# Reading the interface of a minibinder for a DinB-like protein

The target, a DinB-like domain-containing protein from Paenibacillaceae: MTTTEQLVSAWDSCFDKESGWYPPLERGLQGVAAAQACWRTEGKAVNTIQELVHHITFYKASLLSALTGSEEAPSTDTSFQEKAGITTEGEWQETVATLKNIHTRIREKLVAMNDQELQHEVEGITIYQWVSDLVLHDIYHTGQIIFIRKLQGSWAA

The starting design, a 63-residue minibinder: DDDDDDDTVKGKMKRDMRQMLRELLDLIDIAEDQGNDELREELEVYYRFMRRLYRRKFGRDDQ

Structure prediction before any mutation:
């Protein structure tokens, strides 16, 4: 298995492929309705599931932009500056679809790369390092999402 | 290396994990206020694991 194939395997397992080690992000989002996505506890400034998905999407869009030189996904990152308001089910499904689209487009770029291309540096790190960091990013924010779902009563083990 | 040099990918990841650690502490407080001891314990284990990971990746600034 080449370095590229190993990295693509990790990129799949953090998002939509069961590995047996941890739930992928898509499993963490499975069955989340708009009301659950925008649910927030009172008294604490804890991000919602929706805000975490926007946040994850923003970081993936940054990588995709570097890989393609093309336009970013919508750049309104409200997860760090302003609490997201109530979303409709349609808007929520579009948010999840945008995340999946960007993840898939990065995958398409990765499968076309050889090992030397993965060692190319962008913004002070290699593409391999950047992708590996985003695999970790998906994993730990998936953990946050699952804990929020446990708090709100929407997680079925 | 405790530098919040914000424009690098590494600097962005450091801030992101530090913010996540702060949010985990808030989730622990919420579980405690609800009397949900099982979830509180799960969150505390997760928090300590993620804090250890943060320290290994970025060094010790502990908050």
């Amino acid at each position: 298995m080449t370095t590229t194939e190993q990295l693509v395997s990790a990129w799949d397992s953090c998002f939509d492929k069961e590995s047996g080690w941890y739930p992928p992000l898509e499993r963490g989002l499975q069955g989340v309705a708009a009301a659950q996505a925008c649910w927030r506890t009172e008294g604490k400034a804890v991000n919602t599931i929706q805000e975490l998905v926007h946040h994850i999407t923003f970081y993936k869009a940054s990588l995709l932009s570097a890989l393609t030189g093309s336009e970013e996904a919508p750049s309104t990152d409200t997860s760090f500056q302003e609490k997201a308001g109530i979303t409709t089910e349609g808007e929520w499904q579009e948010t999840v679809a945008t995340l999946k689209n960007i993840h898939t487009r990065i995958r398409e770029k990765l499968v076309a790369m050889n090992d030397q291309e993965l060692q190319h540096e962008v913004e002070g790190i290699t593409i391999y390092q950047w992708v590996s960091d985003l695999v970790l990013h998906d994993i730990y924010h998936t953990g946050q999402i699952i804990f929020i779902r446990k708090l709100q009563g929407s997680w079925a083990a | 290396d405790d530098d919040d040099d914000d424009d690098t990918v590494k600097g962005k990841m450091k801030r992101d994990m530090r913010q996540m650690l702060r949010e985990l502490l808030d989730l622990i407080d919420i579980a405690e206020d609800q009397g949900n001891d099982e979830l509180r314990e799960e969150l505390e284990v997760y928090y300590r694991f993620m804090r250890r990971l943060y320290r290994r990746k970025f060094g010790r600034d502990d908050q």

Let's begin with the site. The binder's first helix ran from target Ile125 and Trp130, past a polar cluster of target His55, His137, Tyr140 and His141, to a target loop carrying Lys44 through Asn47. Its second helix lay against target Phe147 and Tyr140, with salt bridges to target Lys150 and Asp133.

Every structure and binding effect here was computed, and none was measured. In each trial, a script mutated the best design so far, which we'll call the baseline.

## 1. p.Tyr46Phe

Binder Tyr46, on the second helix, rested against target Phe147 and hydrogen-bonded to the backbone of target Tyr140. With phenylalanine there, the design ranked worse. The ring touched target Tyr140, Gly143 and Phe147, but the hydrogen bond was gone, suggesting that the hydroxyl mattered.

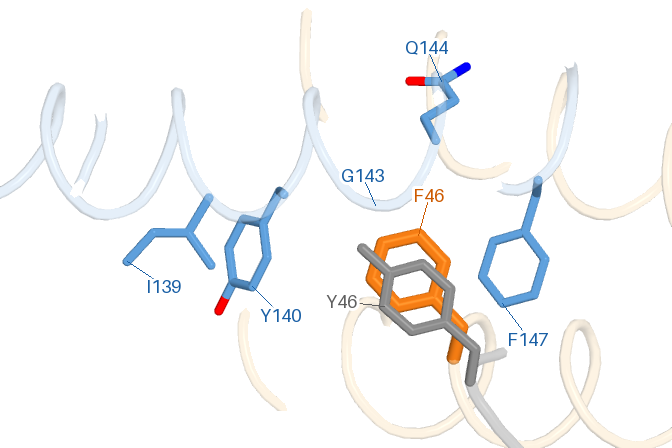
Binder p.Tyr46Phe near target Tyr140 and Phe147, with the old side chain gray, the new one orange and target residues blue. Only one of the repeated predictions is pictured each time, with dashes for its possible hydrogen bonds; the discussion ignores those that don't recur across predictions.

## 2. p.Ala31Leu + p.Leu43Lys

Binder Ala31 grazed target Leu151, while binder Leu43 leaned on target Phe147. This pair ranked far worse, and the binder could not be placed reliably. A charge in a hydrophobic contact was a plausible cause, though the added bulk at position 31 could have contributed.

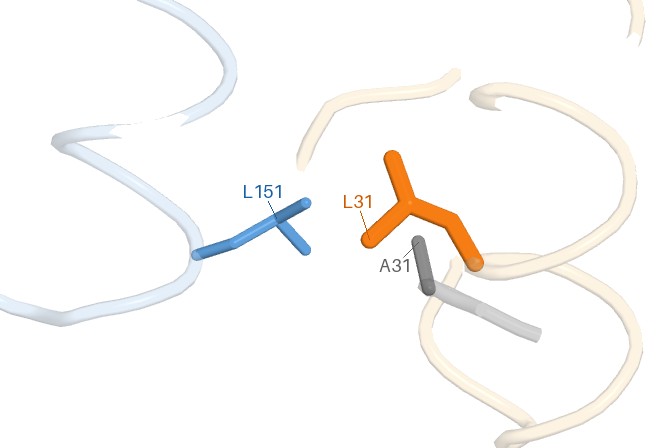
Binder p.Ala31Leu beside target Leu151.

## 3. p.Leu43Phe

Now take binder Leu43 alone, offering target Phe147 an aromatic neighbor. The ranking hardly moved, and the baseline stayed. Phenylalanine kept that contact while binder Leu27 lost target Leu151, so the ring apparently brought no net benefit.

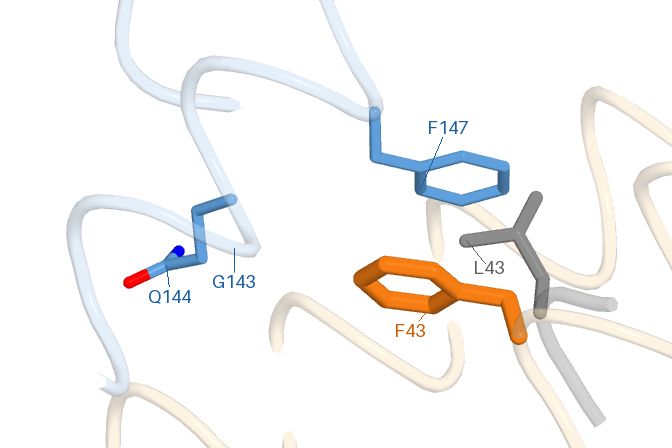
Binder p.Leu43Phe with target Gly143, Gln144 and Phe147.

## 4. p.Met13Phe

Over on the first helix, binder Met13 lay against target Asp133, His137 and Tyr140. With phenylalanine, the modelled interface improved greatly, and this became the baseline. The ring kept target Asp133 and His137, left Tyr140, and reached Tyr59, Trp130 and Leu134. A broad, rigid side chain probably filled this largely aromatic pocket better than flexible methionine.

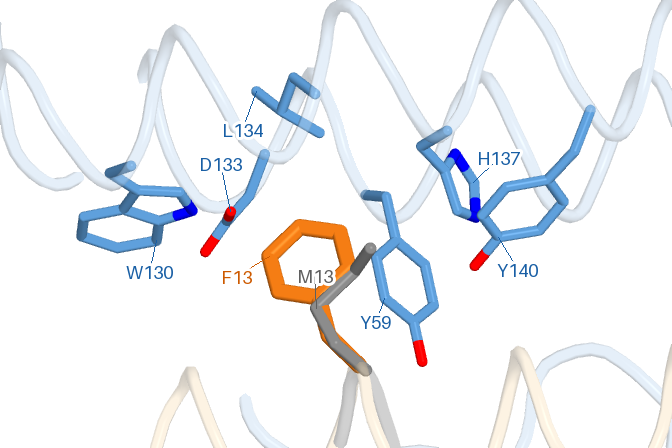
Binder p.Met13Phe among target Tyr59, Trp130, Leu134 and His137.

## 5. p.Lys57Gln

Binder Lys57, late in the second helix, formed a salt bridge with target Asp133. Neutral glutamine was expected to hurt considerably. It found no lasting partner on the target, which pointed to a need for lysine's charge, its reach, or both.

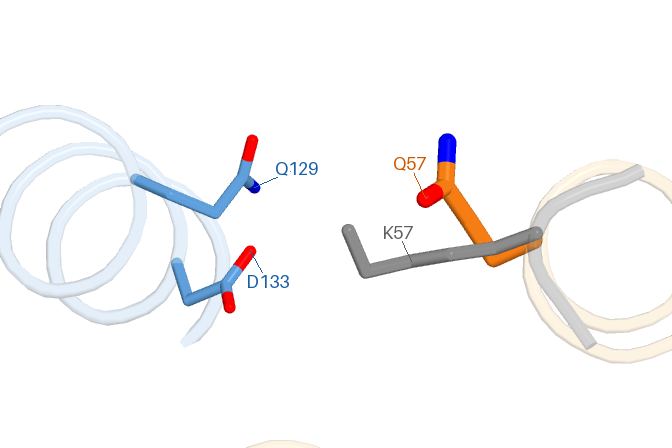
Binder p.Lys57Gln near target Gln129 and Asp133.

## 6. p.Asp16Ser + p.Glu23Arg

Binder Asp16 hydrogen-bonded to target His55, His137, Tyr140 and His141, and binder Glu23 to target Asn47 and Gln144. The modelled interface deteriorated sharply. Serine kept only the bonds to target His55 and His137, while arginine traded glutamate's bonds for the backbone of target Ala45. Either disruption could have explained the drop.

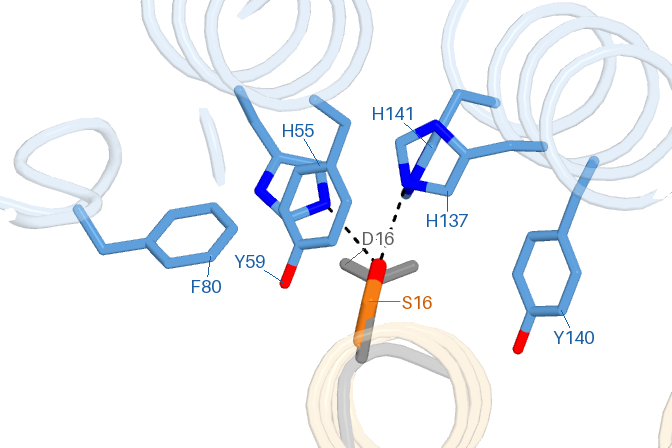
Binder p.Asp16Ser among target His55, His137, Tyr140 and His141.

## 7. p.Tyr46Thr

Threonine put a hydroxyl on a smaller frame at binder Tyr46, the partner of target Phe147 and the Tyr140 backbone. It ranked far worse. Only the Phe147 contact survived, presumably because threonine was too short to deliver its hydroxyl to that backbone.

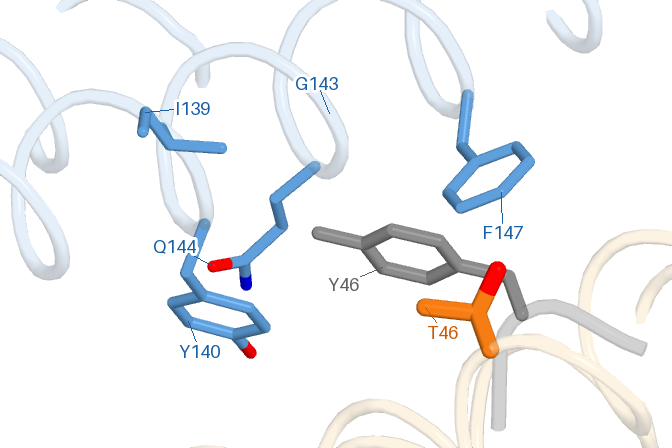
Binder p.Tyr46Thr beside target Tyr140 and Phe147.

## 8. p.Glu23Gly

Here binder Glu23, hydrogen-bonded to target Asn47 and Gln144, became glycine. The predicted harm was large. Glycine held no stable target contact, although binder Asp26 settled against target Val46. Both the missing bonds and glycine's tendency to loosen a helix may have contributed.

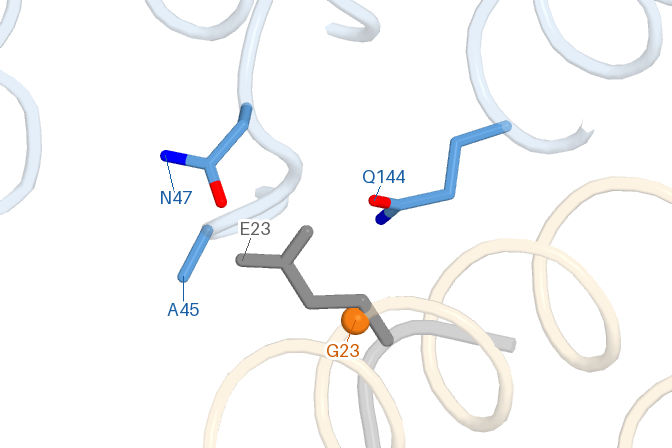
Binder p.Glu23Gly with target Ala45, Asn47 and Gln144.

## 9. p.Val9Asn + p.Lys12Tyr

Early in the first helix, binder Val9 touched target Glu123, Ile125 and Trp130, and binder Lys12 made a backbone hydrogen bond to target Tyr59. Together the mutations ranked far worse. Asn9 lost target Glu123, and Tyr12 touched target Tyr59 without the bond. Notice that binder Phe13 also lost target Tyr59 and Trp130, so the pair may have unseated that ring.

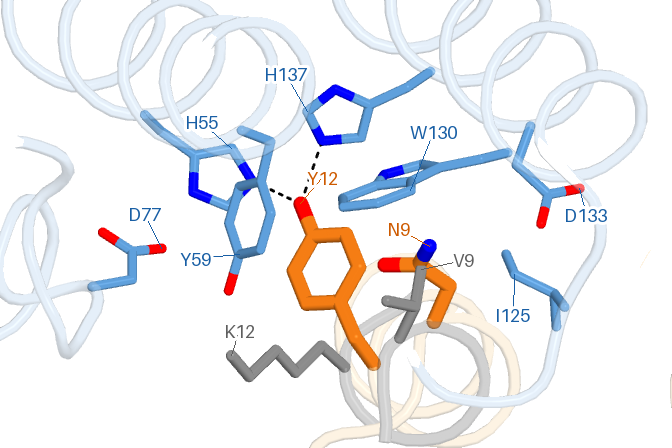
Binder p.Val9Asn + p.Lys12Tyr near target Tyr59, Ile125 and Trp130.

## 10. p.Leu24Glu + p.Tyr46Val

Binder Leu24 only brushed target Gln144, whereas binder Tyr46 engaged target Tyr140 and Phe147. The design ranked far below the baseline, with no dependable bound arrangement. Valine could not supply tyrosine's hydrogen bond, and glutamate might have disturbed the binder's own packing, but we could not separate the two.

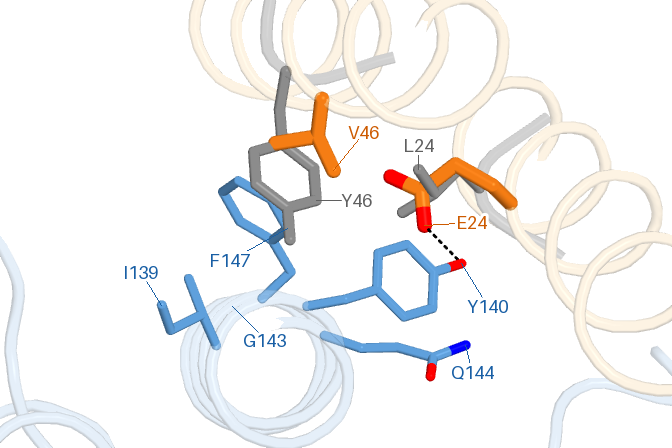
Binder p.Leu24Glu + p.Tyr46Val with target Tyr140, Gln144 and Phe147.

## 11. p.Asp16His + p.Leu39Glu

Binder Asp16 sat in the target's histidine cluster, and binder Leu39 against target Phe147, Lys150 and Leu151. This combination was expected to hurt badly, and the binder's placement became uncertain. Histidine might have crowded the cluster, or glutamate might have been poorly tolerated on a mostly hydrophobic patch.

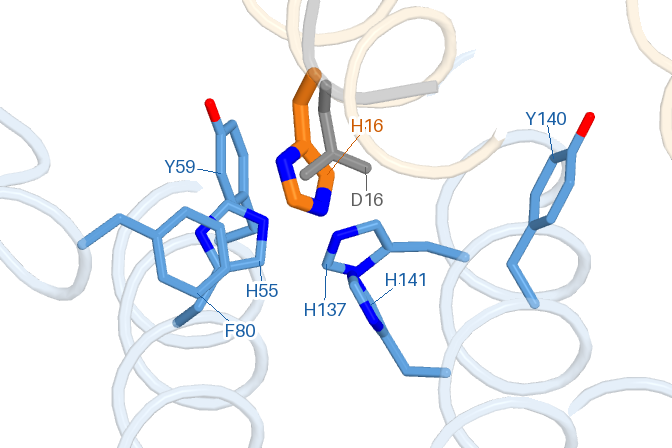
Binder p.Asp16His among target His55, His137 and His141.

## 12. p.Glu42Tyr

Binder Glu42 lay along target Phe147 and paired with target Lys150. What about an aromatic ring here? The modelled interface deteriorated markedly. Tyrosine scarcely reached Phe147, and binder Leu27 lost target Leu151. Giving up a salt bridge without gaining packing was the likely cost.

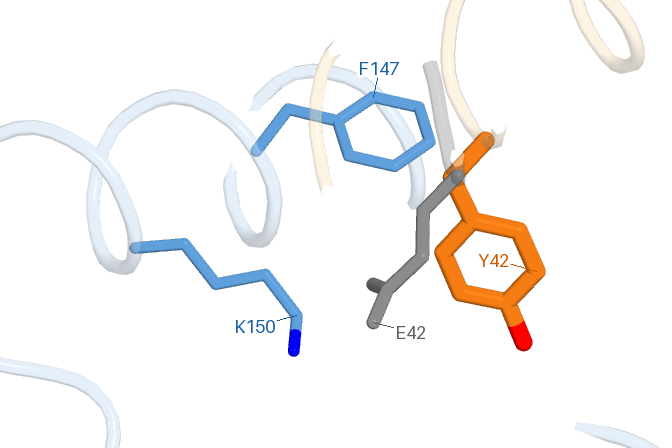
Binder p.Glu42Tyr beside target Phe147 and Lys150.

## 13. p.Asp16Glu + p.Ala31Arg

This trial lengthened binder Asp16 within the target's histidine cluster and put a charge on binder Ala31, at the fringe of target Leu151. It ranked far worse, leaving no trustworthy complex to inspect. Glutamate preserved the charge, so length may have mattered, but arginine could equally have been responsible.

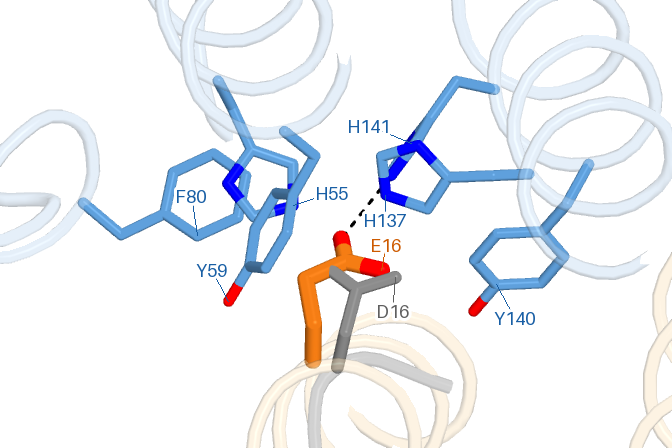
Binder p.Asp16Glu among target His55, His137 and His141.

## 14. p.Tyr46Met

Next, flexible methionine replaced binder Tyr46 against target Phe147 and the Tyr140 backbone. The ranking fell steeply. Methionine touched both residues but made no hydrogen bond, and binder Leu27 slipped from target Leu151. Hydrophobic contact alone seemed insufficient here.

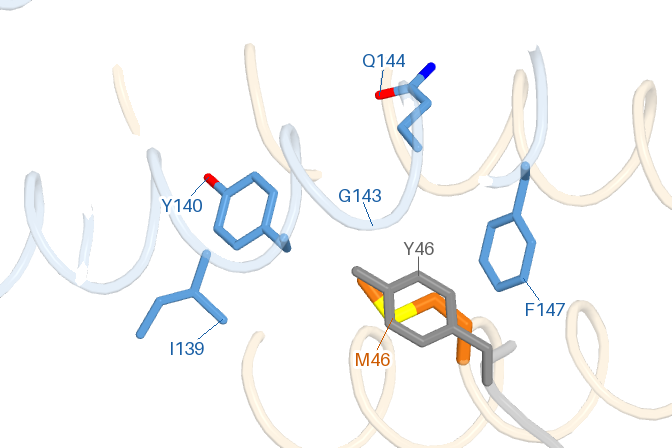
Binder p.Tyr46Met near target Tyr140 and Phe147.

## 15. p.Asp26Glu + p.Tyr46Phe

Binder Asp26 skimmed target Lys44 and Val46, while binder Tyr46 held the backbone of target Tyr140. The pair ranked worse. Glu26 rested on target Val46, and Phe46 again met target Tyr140, Gly143 and Phe147 without a hydrogen bond. The echo of trial 1 made the missing hydroxyl the likelier cause.

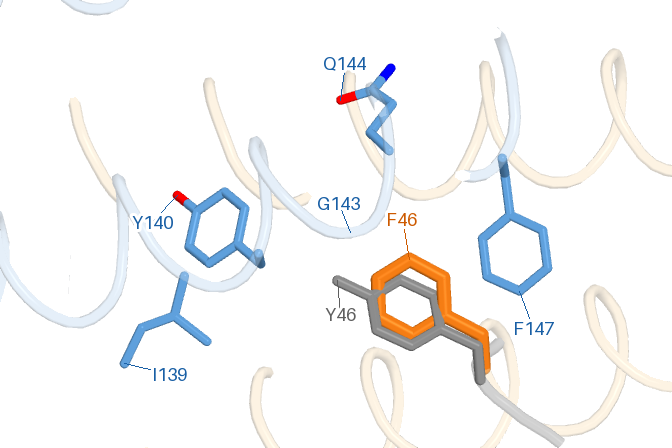
Binder p.Tyr46Phe with target Tyr140, Gly143 and Phe147.

## 16. p.Leu43Trp

Binder Leu43, next to target Phe147, now became tryptophan. This was expected to hurt substantially. Tryptophan reached target Gly143 and Phe147, but binder Glu42 and Tyr46 both lost Phe147, and binder Leu27 shifted onto it from target Leu151. Where phenylalanine had been tolerated, the larger ring apparently displaced its neighbors.

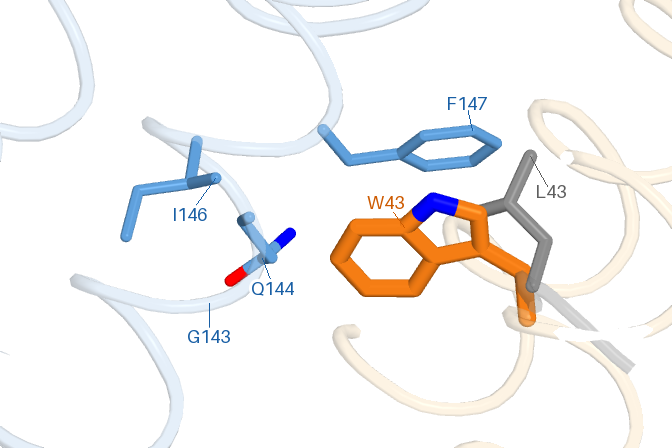
Binder p.Leu43Trp near target Gly143, Ile146 and Phe147.

## 17. p.Met17Phe + p.Glu23Gln

Binder Met17 touched target Tyr140, and binder Glu23 hydrogen-bonded to target Asn47 and Gln144. The design ranked better, and both mutations joined Phe13 in the baseline.

Binder Phe17 lay against target Leu136 and Tyr140, with a backbone hydrogen bond to the latter. Binder Gln23 gave up the bond to target Gln144, bonded to the target backbone at Ala45 and Asn47, and touched Val46. Elsewhere, binder Asp26 gained target Val46 and binder Tyr46 gained target Gly143, while binder Leu53 lost target Leu136. Broader packing, a better match to the loop, or both could have helped; neither mutation was tried alone.

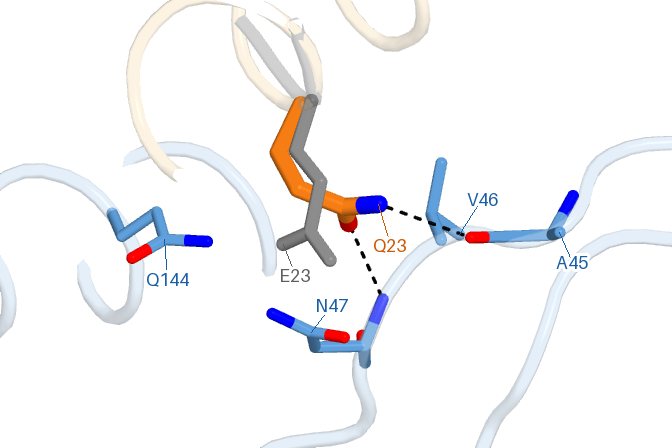
Binder p.Glu23Gln with target Ala45, Val46, Asn47 and Gln144.

## 18. p.Asp16Ile

Isoleucine replaced binder Asp16, still bonded to target His55, His137, Tyr140 and His141. The modelled interface deteriorated severely. Isoleucine touched target His55 and Tyr59 but made none of those bonds. Binder Lys12 lost its bond to target Tyr59, binder Phe13 lost its contact there, and binder Gln23 switched from target Ala45 to Gln144. The cluster appeared to need a polar partner.

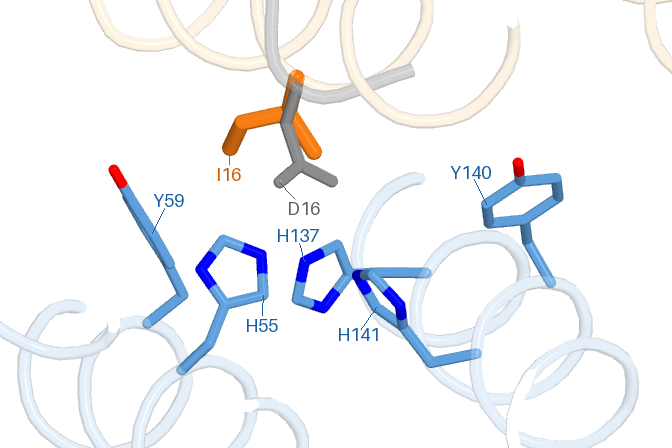
Binder p.Asp16Ile among target His55, Tyr59, His137 and His141.

## 19. p.Asp26Glu + p.Glu32Arg

Binder Asp26 rested on target Val46, and binder Glu32 had no persistent target contact. The ranking was essentially unchanged, so the baseline stood. Glu26 kept target Val46, and Arg32 found no steady partner. Binder Asp33 gained a salt bridge to target Lys44, perhaps too exposed to add much.

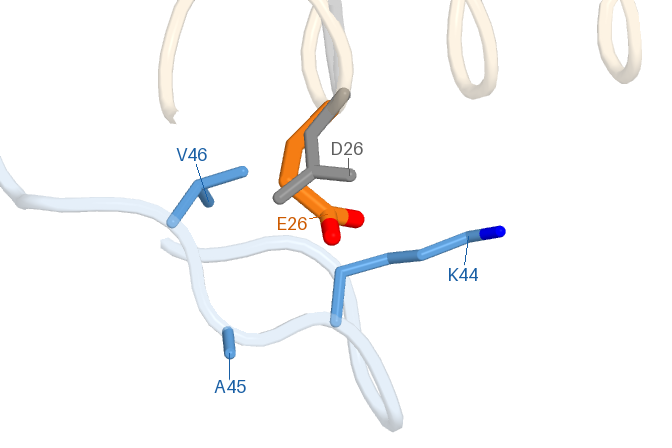
Binder p.Asp26Glu beside target Lys44, Ala45 and Val46.

## The resulting design

The best design came from trial 17 and carried p.Met13Phe + p.Met17Phe + p.Glu23Gln. It ranked far better than the start, with a confidently predicted interface.

Its sequence: DDDDDDDTVKGKFKRDFRQMLRQLLDLIDIAEDQGNDELREELEVYYRFMRRLYRRKFGRDDQ

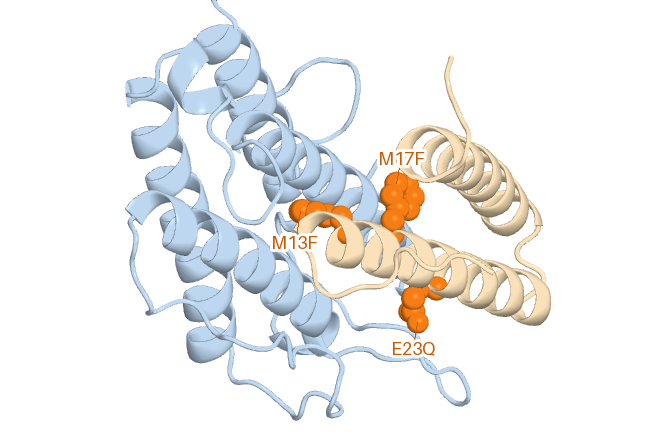
The final complex, with the target pale blue, the binder pale orange and the side chains of p.Met13Phe + p.Met17Phe + p.Glu23Gln as orange spheres.

## What this target wants from a binder

So what did the predictions favor? On the binder's first helix, they favored phenylalanine at 13, in the pocket by target Tyr59 and Trp130, and aspartate at 16, facing the target's histidines. Phenylalanine at 17 and hydrogen-bonding glutamine at 23 were favored as a pair.

On the second helix, they favored tyrosine at 46, apparently for both its ring and its hydroxyl, and a moderately sized hydrophobic residue at 43, either leucine or phenylalanine. They also favored complementary charges, with binder Glu42 opposite target Lys150 and binder Lys57 opposite target Asp133. Binder Val9, Lys12, Leu24, Ala31 and Leu39 looked worth keeping, though they were changed only in pairs.

The changes to avoid, by these predictions, were a hydrophobic replacement for Asp16, glycine at 23, tryptophan at 43, loss of the Tyr46 hydrogen bond, and loss of the salt bridge at 42 or 57.